# Tuning a minibinder against S-adenosylmethionine synthetase

The target, bacterial S-adenosylmethionine synthetase (possibly a single domain of it): MSAQDRHVILLVSQWCPTCPHADALWRKLQEEYGFKYEVLDIATPEGRYWVNKLMVRSVPSSVVDGKLAFVGVPEEGEARQVIEQGVQTG

The starting design, a helical minibinder of 75 residues: SLKEYFKELKKYVKKFAKENGLSEEVTKVAEEMADEGIEMAEKGMMTEEEAKHKGEFITFFTDNAAEEAKKEKES

Modelled complex:
Amino acid sequence: MSAQDRHVILLVSQWCPTCPHADALWRKLQEEYGFKYEVLDIATPEGRYWVNKLMVRSVPSSVVDGKLAFVGVPEEGEARQVIEQGVQTG
Amino acid sequence: SLKEYFKELKKYVKKFAKENGLSEEVTKVAEEMADEGIEMAEKGMMTEEEAKHKGEFITFFTDNAAEEAKKEKES
């Protein structure tokens, strides 16, 4: 699965001072890799679904290809690796 | 105090989880989030606004779990 085929969802809330930093990182990587990127507020039905399914404990959190990849603002190198290689299990 | 806020929230979560039939896994995660709040408050690492946001997330988490549990019973 190539990087452009990834689907990244950033989970946020209305008042989240660190969420803009995570958003900026993912938008930078999206421009480079071309993956699908969404920002979902946890108060929306779709956001609630991911919080419940993945037991999300805080925002921001990054969901990549349906798996919880990062909690908090990702480190750029680690986010890049996930986009290139996918979320590792285990 | 912020420490007392999270202590009360932890008591609330325990009672809420029991009353709404939340799983042990969900209940443990919610309690751990409250314990994180207690620890950060003790260390002076949390503003009032940050505490409010964290508390709202904990409540949101348990409410969301209760809603899912209720749908399961009704289906």
């Amino acid at each position: 699965m190539s990087a452009q085929d990834r689907h990244v969802i950033l989970l946020v809330s209305q008042w989240c001072p660190t969420c803009p930093h995570a958003d900026a990182l993912w938008r930078k990587l999206q421009e480079e890799y071309g993956f699908k990127y969404e920002v979902l507020d946890i108060a929306t039905p779709e956001g609630r679904y991911w919080v419940n399914k993945l037991m999300v404990r805080s925002v921001p959190s990054s969901v990549v290809d349906g798996k919880l990849a990062f909690v908090g603002v990702p480190e750029e190198g680690e986010a890049r690796q996930v986009i290139e290689q996918g979320v590792q299990t285990g | 105090s912020l420490k007392e806020y999270f202590k009360e929230l932890k008591k609330y979560v325990k009672k809420f989880a029991k009353e709404n039939g939340l799983s042990e896994e969900v209940t443990k995660v919610a309690e751990e989030m409250a314990d994180e709040g207690i620890e950060m408050a003790e260390k002076g690492m949390m503003t009032e606004e940050e505490a409010k946001h964290k508390g709202e997330f904990i409540t949101f988490f348990t409410d969301n779990a209760a809603e899912e549990a209720k749908k399961e019973k009704e289906s």

The site on the target combines the helix residues Arg48, Tyr49, Val51 and Asn52 with the loop residues Trp15, Ile42, Met55, Val56, Arg57 and Ser58. Every structure and binding outcome here is predicted, not measured. Each step makes replacements in the best binder so far, called the reference, and compares the result with it.

## 1. N64Y and E68D

Are N64Y and E68D, in the binder's third helix, deleterious to binding of the target? Yes, the prediction finds them deleterious. One swaps a small amide for an aromatic ring, and the other shortens an acid. Neither the starting design nor the variant docks convincingly, so contacts cannot explain the decline.

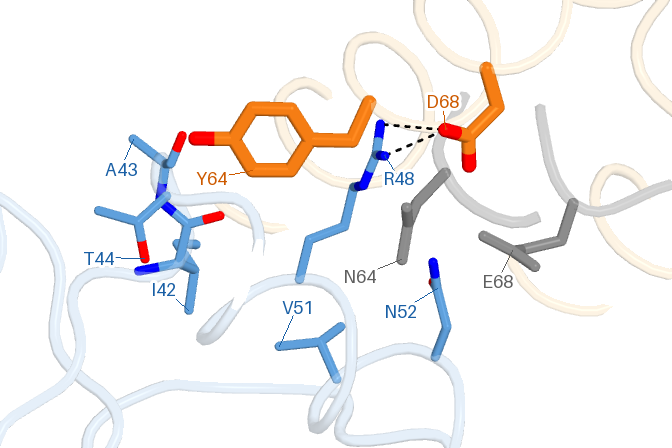
N64Y and E68D with target Arg48, Val51 and Asn52, showing old side chains in gray, new ones in orange and target residues in blue. The close-ups each come from a single predicted structure, whose polar contacts are dashed; the text goes by what most predictions agree on, which may be fewer bonds.

## 2. F61A and E67L

Do F61A and E67L, in the same helix, reduce the binder's affinity for the target? Yes, predicted affinity seems to decrease. Alanine gives up a large nonpolar surface and leucine removes a charge. Either could matter, but the binder's placement remains uncertain.

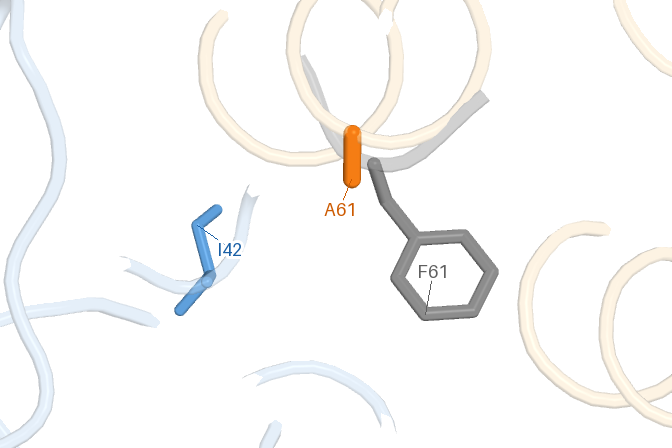
F61A with target Ile42, the old binder overlaid on the new pose.

## 3. F60L

Weaker or stronger: the binder with F60L? Weaker, in the prediction. Leucine keeps this third-helix position hydrophobic but lacks the broad, flat face of phenylalanine. The ring may be useful, though there is no dependable pose to show how.

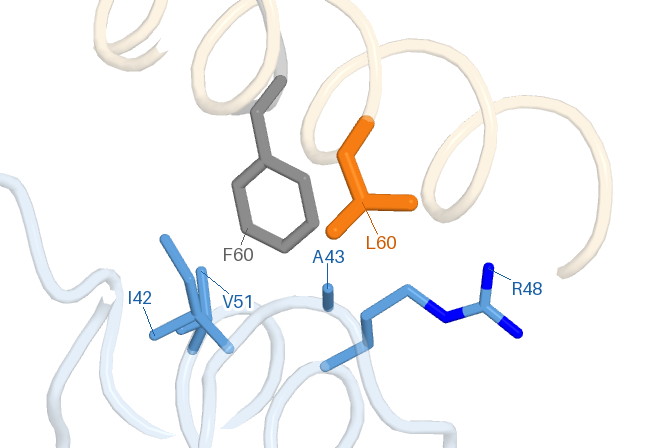
F60L with target Ile42, Arg48 and Val51.

## 4. N64W

Can you tell whether N64W affects how the binder binds the target? It seems to: modelled binding weakens. Tryptophan is far bulkier than asparagine, and adding that bulk does not settle the binder onto the target.

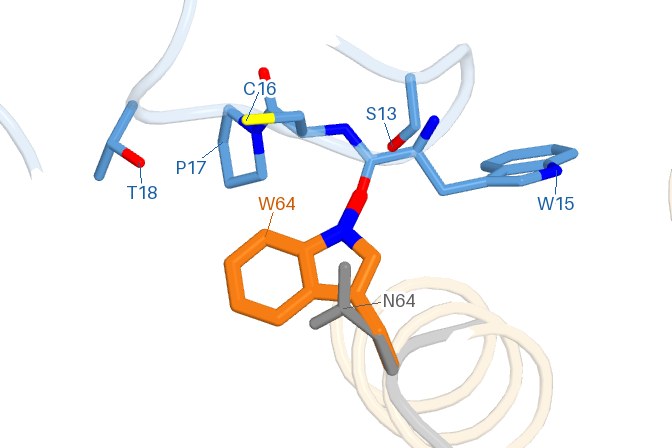
N64W with target Trp15, Cys16 and Pro17, the old binder overlaid on the new pose.

## 5. E25D and E49D

Are E25D, in the second helix, and E49D, in the third, deleterious to binding? No, together they are predicted to be about neutral. Each keeps its negative charge on a shorter side chain. The pose is still unresolved, and the starting design remains the reference.

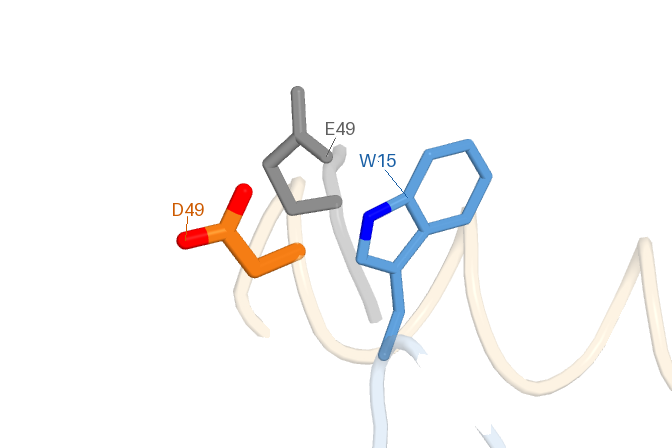
E49D with target Trp15.

## 6. V29A and F60L

Does pairing V29A with F60L reduce the binder's affinity? Yes, computed affinity seems to decrease, again without a trustworthy pose. Both trim hydrophobic side chains, one in the second helix and one in the third. F60L is unfavorable by itself in step 3, so V29A need not be to blame.

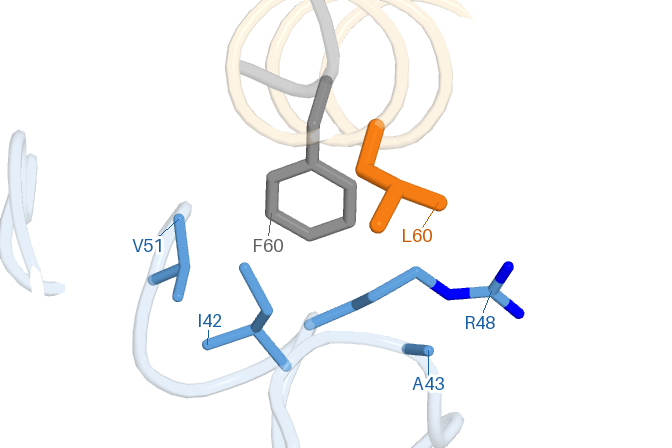
F60L with target Ile42, Arg48 and Val51.

## 7. V26F and E56D

Weaker or stronger: the binder with V26F and E56D? Stronger, by prediction, and the binder now takes up a well-defined position. Its new Phe26, in the second helix, rests against target Asn52 and Met55, while its Asp56, in the third, makes no lasting contact with the target.

An aromatic ring suits methionine's flexible, nonpolar side chain, which makes Phe26 a plausible cause, although the replacements are not tested separately. Both enter the reference.

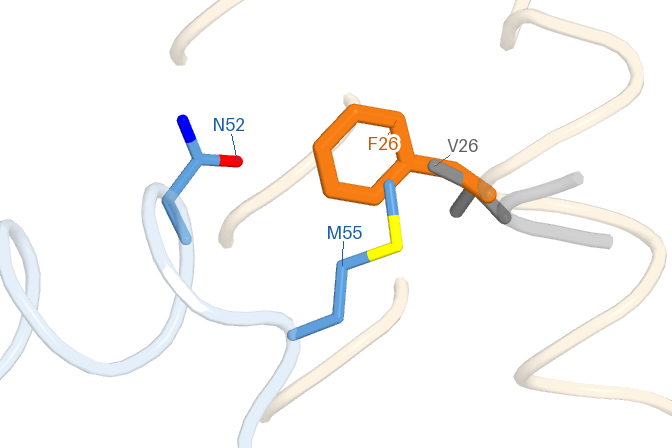
V26F with target Asn52 and Met55.

## 8. H53V and F61M

Can you tell whether H53V and F61M affect binding? They seem to: predicted binding weakens, and the pose becomes uncertain. In the reference, binder His53 lies against target Trp15 and hydrogen-bonds to it, while binder Phe61 presses on target Met55.

Valine's side chain cannot form that bond, and methionine trades a rigid ring for a flexible chain. Either loss could account for the result.

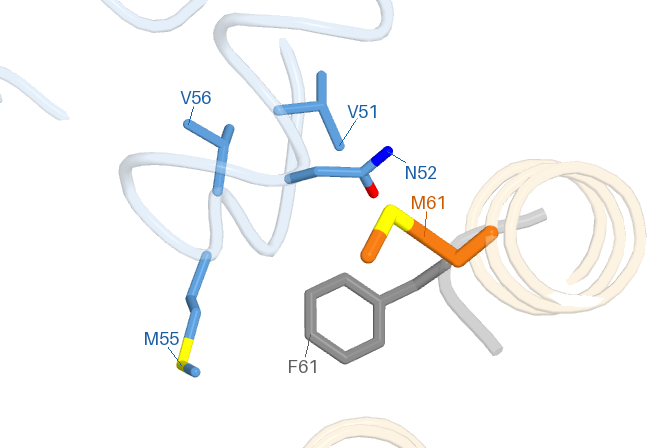
F61M with target Val51, Asn52, Met55 and Val56.

## 9. N64S

Is N64S deleterious to binding of the target? Yes, it is predicted to be severely deleterious. Binder Asn64 nestles against target Arg48 and hydrogen-bonds to it, backbone included. With serine, no reliable pose remains.

An amide can donate and accept hydrogen bonds through separate atoms, an arrangement that serine's shorter hydroxyl side chain probably cannot reproduce. Since tyrosine and tryptophan also appear in poorer variants, the position seems to need a particular size and geometry.

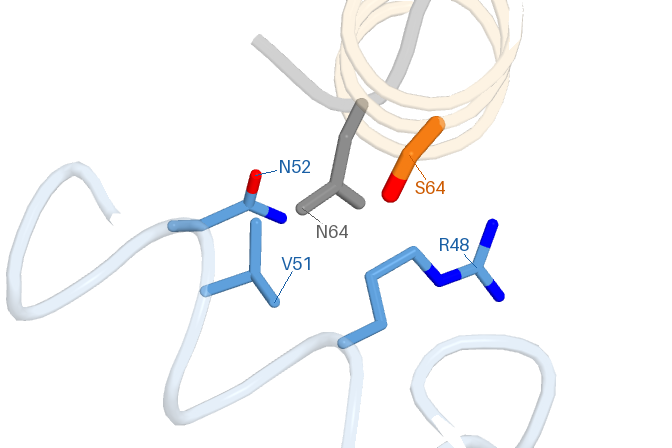
N64S with target Arg48, Val51 and Asn52.

## 10. E68Q

Does E68Q reduce the binder's affinity for the target? No, predicted affinity seems to increase greatly, and Gln68 joins the reference. This third-helix residue leans on target Asn52 both before and after, so no new contact explains the gain.

Glutamine keeps glutamate's length and drops its charge. A neutral amide may be easier to shield partly from water beside the uncharged Asn52.

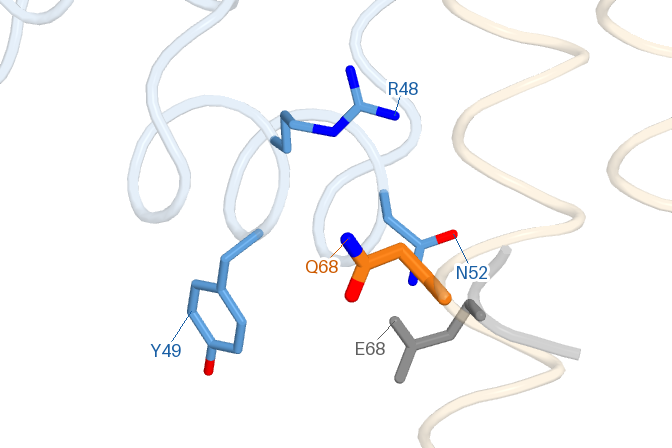
E68Q with target Arg48, Tyr49 and Asn52.

## 11. N64W and Q68N

Weaker or stronger: the binder with N64W and Q68N? Much weaker, the prediction says, and no longer placed with any certainty. Tryptophan removes the binder amide that hydrogen-bonds to target Arg48, and asparagine shortens the side chain that reaches target Asn52. N64W is unfavorable alone in step 4, so the cost of Q68N remains unknown.

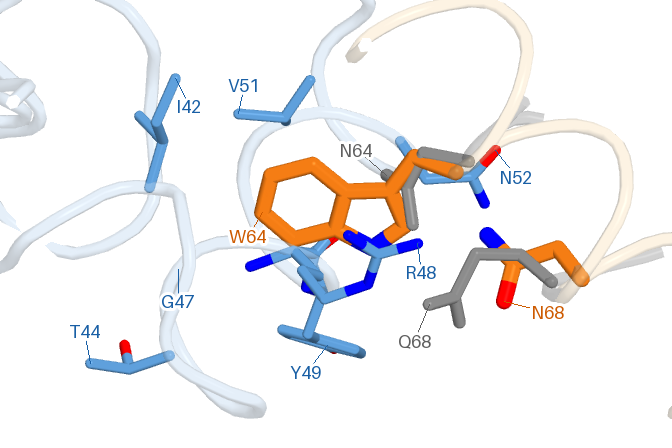
N64W and Q68N with target Arg48, Val51 and Asn52, the variant overlaid on the reference pose.

## 12. F57L

Can you tell whether F57L affects binding? It seems to: modelled binding weakens sharply. Binder Phe57, in the third helix, spreads across the target's loop residues Ile42, Val56, Arg57 and Ser58. With leucine, the binder has no convincing placement. A smaller, branched side chain probably cannot cover that surface as a flat ring does, even though both are hydrophobic.

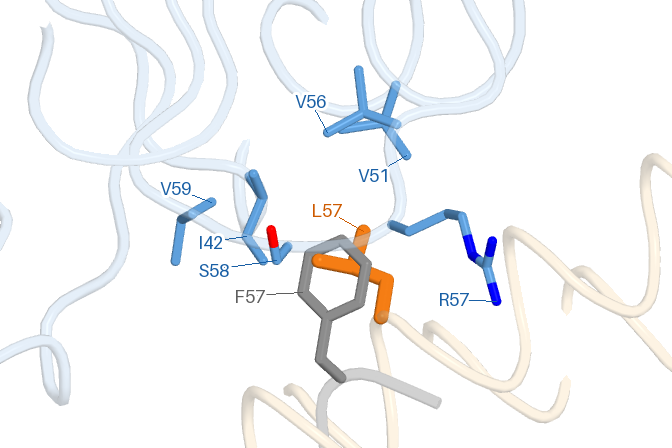
F57L with target Ile42, Val56, Arg57 and Ser58.

## 13. A65G

Is A65G deleterious to binding of the target? Yes, the computed loss is large, and the pose becomes doubtful. Binder Ala65 only grazes target Asn52, which hardly explains so big a change. Glycine favors helices far less than alanine does, so it may loosen the third helix just beside Asn64.

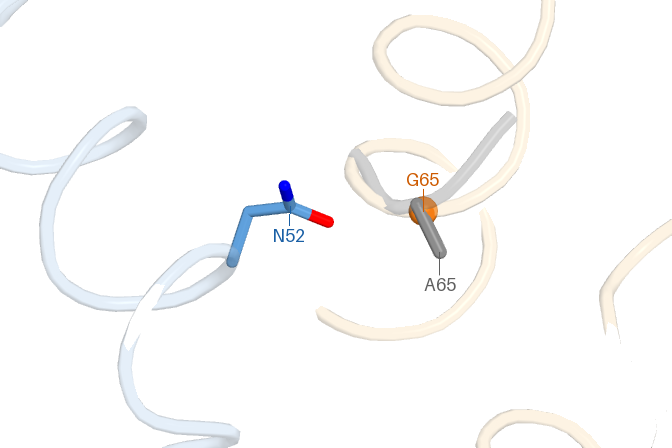
A65G with target Asn52, the variant overlaid on the reference pose.

## 14. T62V

Does T62V reduce the binder's affinity? No, predicted affinity seems to increase, and Val62 is carried forward. Neither residue keeps steady contact with the target, so the effect is presumably indirect. Valine has threonine's shape with a methyl in place of the hydroxyl, and may help the third helix pack within the binder.

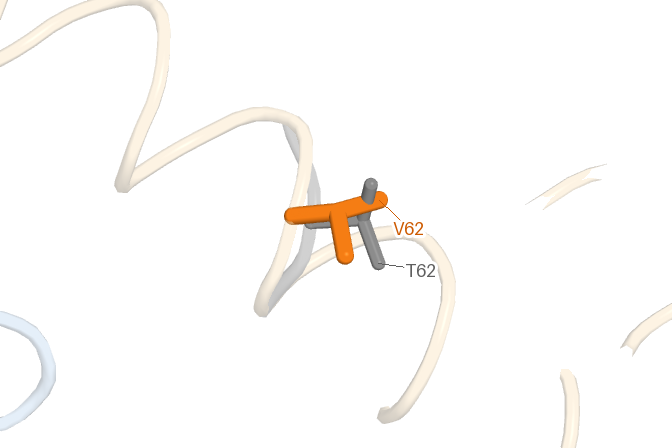
T62V, with no target residue near enough to draw.

## 15. F57Y and D63K

Weaker or stronger: the binder with F57Y and D63K? Stronger, as modelled, and both pass into the reference. Binder Tyr57 keeps the ring's contacts with target Ile42, Val56, Arg57 and Ser58, and adds a hydrogen bond to the backbone of Val56. Binder position 63 reverses its charge but has no lasting target contact in either form.

Exposed loop backbone is a natural partner for a tyrosine hydroxyl, so the new bond is an appealing explanation, though Lys63 may contribute too.

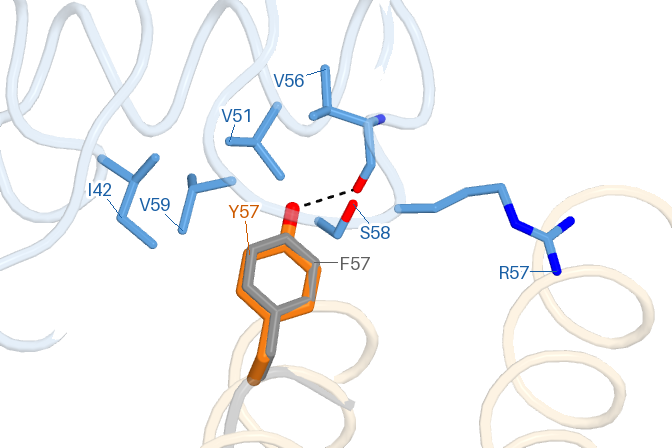
F57Y with target Ile42, Val56, Arg57 and Ser58.

## 16. H53R

Can you tell whether H53R affects binding? It seems to: predicted binding weakens greatly, leaving no dependable pose. In the current reference, binder His53 packs against target Trp15. Arginine often pairs well with tryptophan, but here it may be too long and flexible. Histidine's compact ring seems the better fit, which also agrees with the decline when valine is tried alongside F61M.

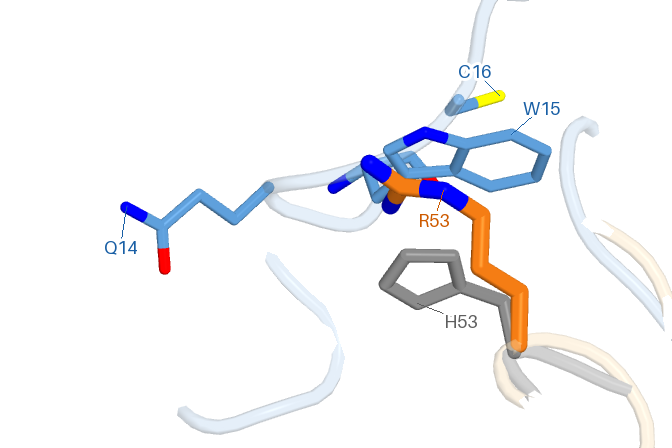
H53R with target Gln14, Trp15 and Cys16, the variant overlaid on the reference pose.

## The resulting design

The best design overall comes from step 15 and carries V26F, E56D, F57Y, T62V, D63K and E68Q. It is predicted to bind far better than the starting design, with a well-defined interface.

Its sequence: SLKEYFKELKKYVKKFAKENGLSEEFTKVAEEMADEGIEMAEKGMMTEEEAKHKGDYITFFVKNAAEQAKKEKES

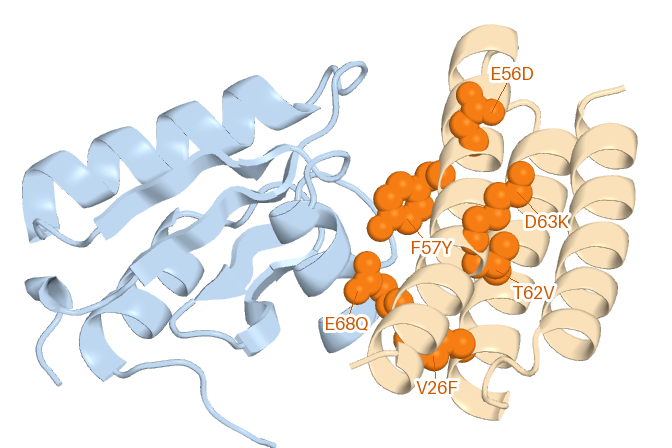
The final complex, with the target in pale blue, the binder in pale orange and side chains that differ from the start as orange spheres.

## What this target wants from a binder

The predictions favor aromatic rings against the target's nonpolar surfaces. Binder position 57 needs a ring across target Ile42 and the Val56 to Ser58 loop, and tyrosine there also reaches the backbone. Binder Phe60 covers target Ile42, Arg48 and Val51, Phe61 covers Met55 and Val56, and Phe26 meets Asn52 and Met55. Against target Trp15, they favor binder His53, supported by Glu49 and Glu50.

Along the target's helix, the predictions favor neutral amides of the appropriate length: binder Asn64 for hydrogen bonding to target Arg48, and Gln68 beside target Asn52. Acids complement the target's arginines, with binder Glu67 forming a salt bridge to Arg48, and Glu32 and Glu36 to Arg57. Binder Val29 and Met33 also pack against that Arg57, although none of these supporting residues is tested alone.

Within the binder, the predictions favor valine at 62 and alanine at 65, probably for the sake of the helix itself. They argue against leucine at 57 or 60, arginine at 53, serine or a bulky ring at 64, glycine at 65 and an acid at 68.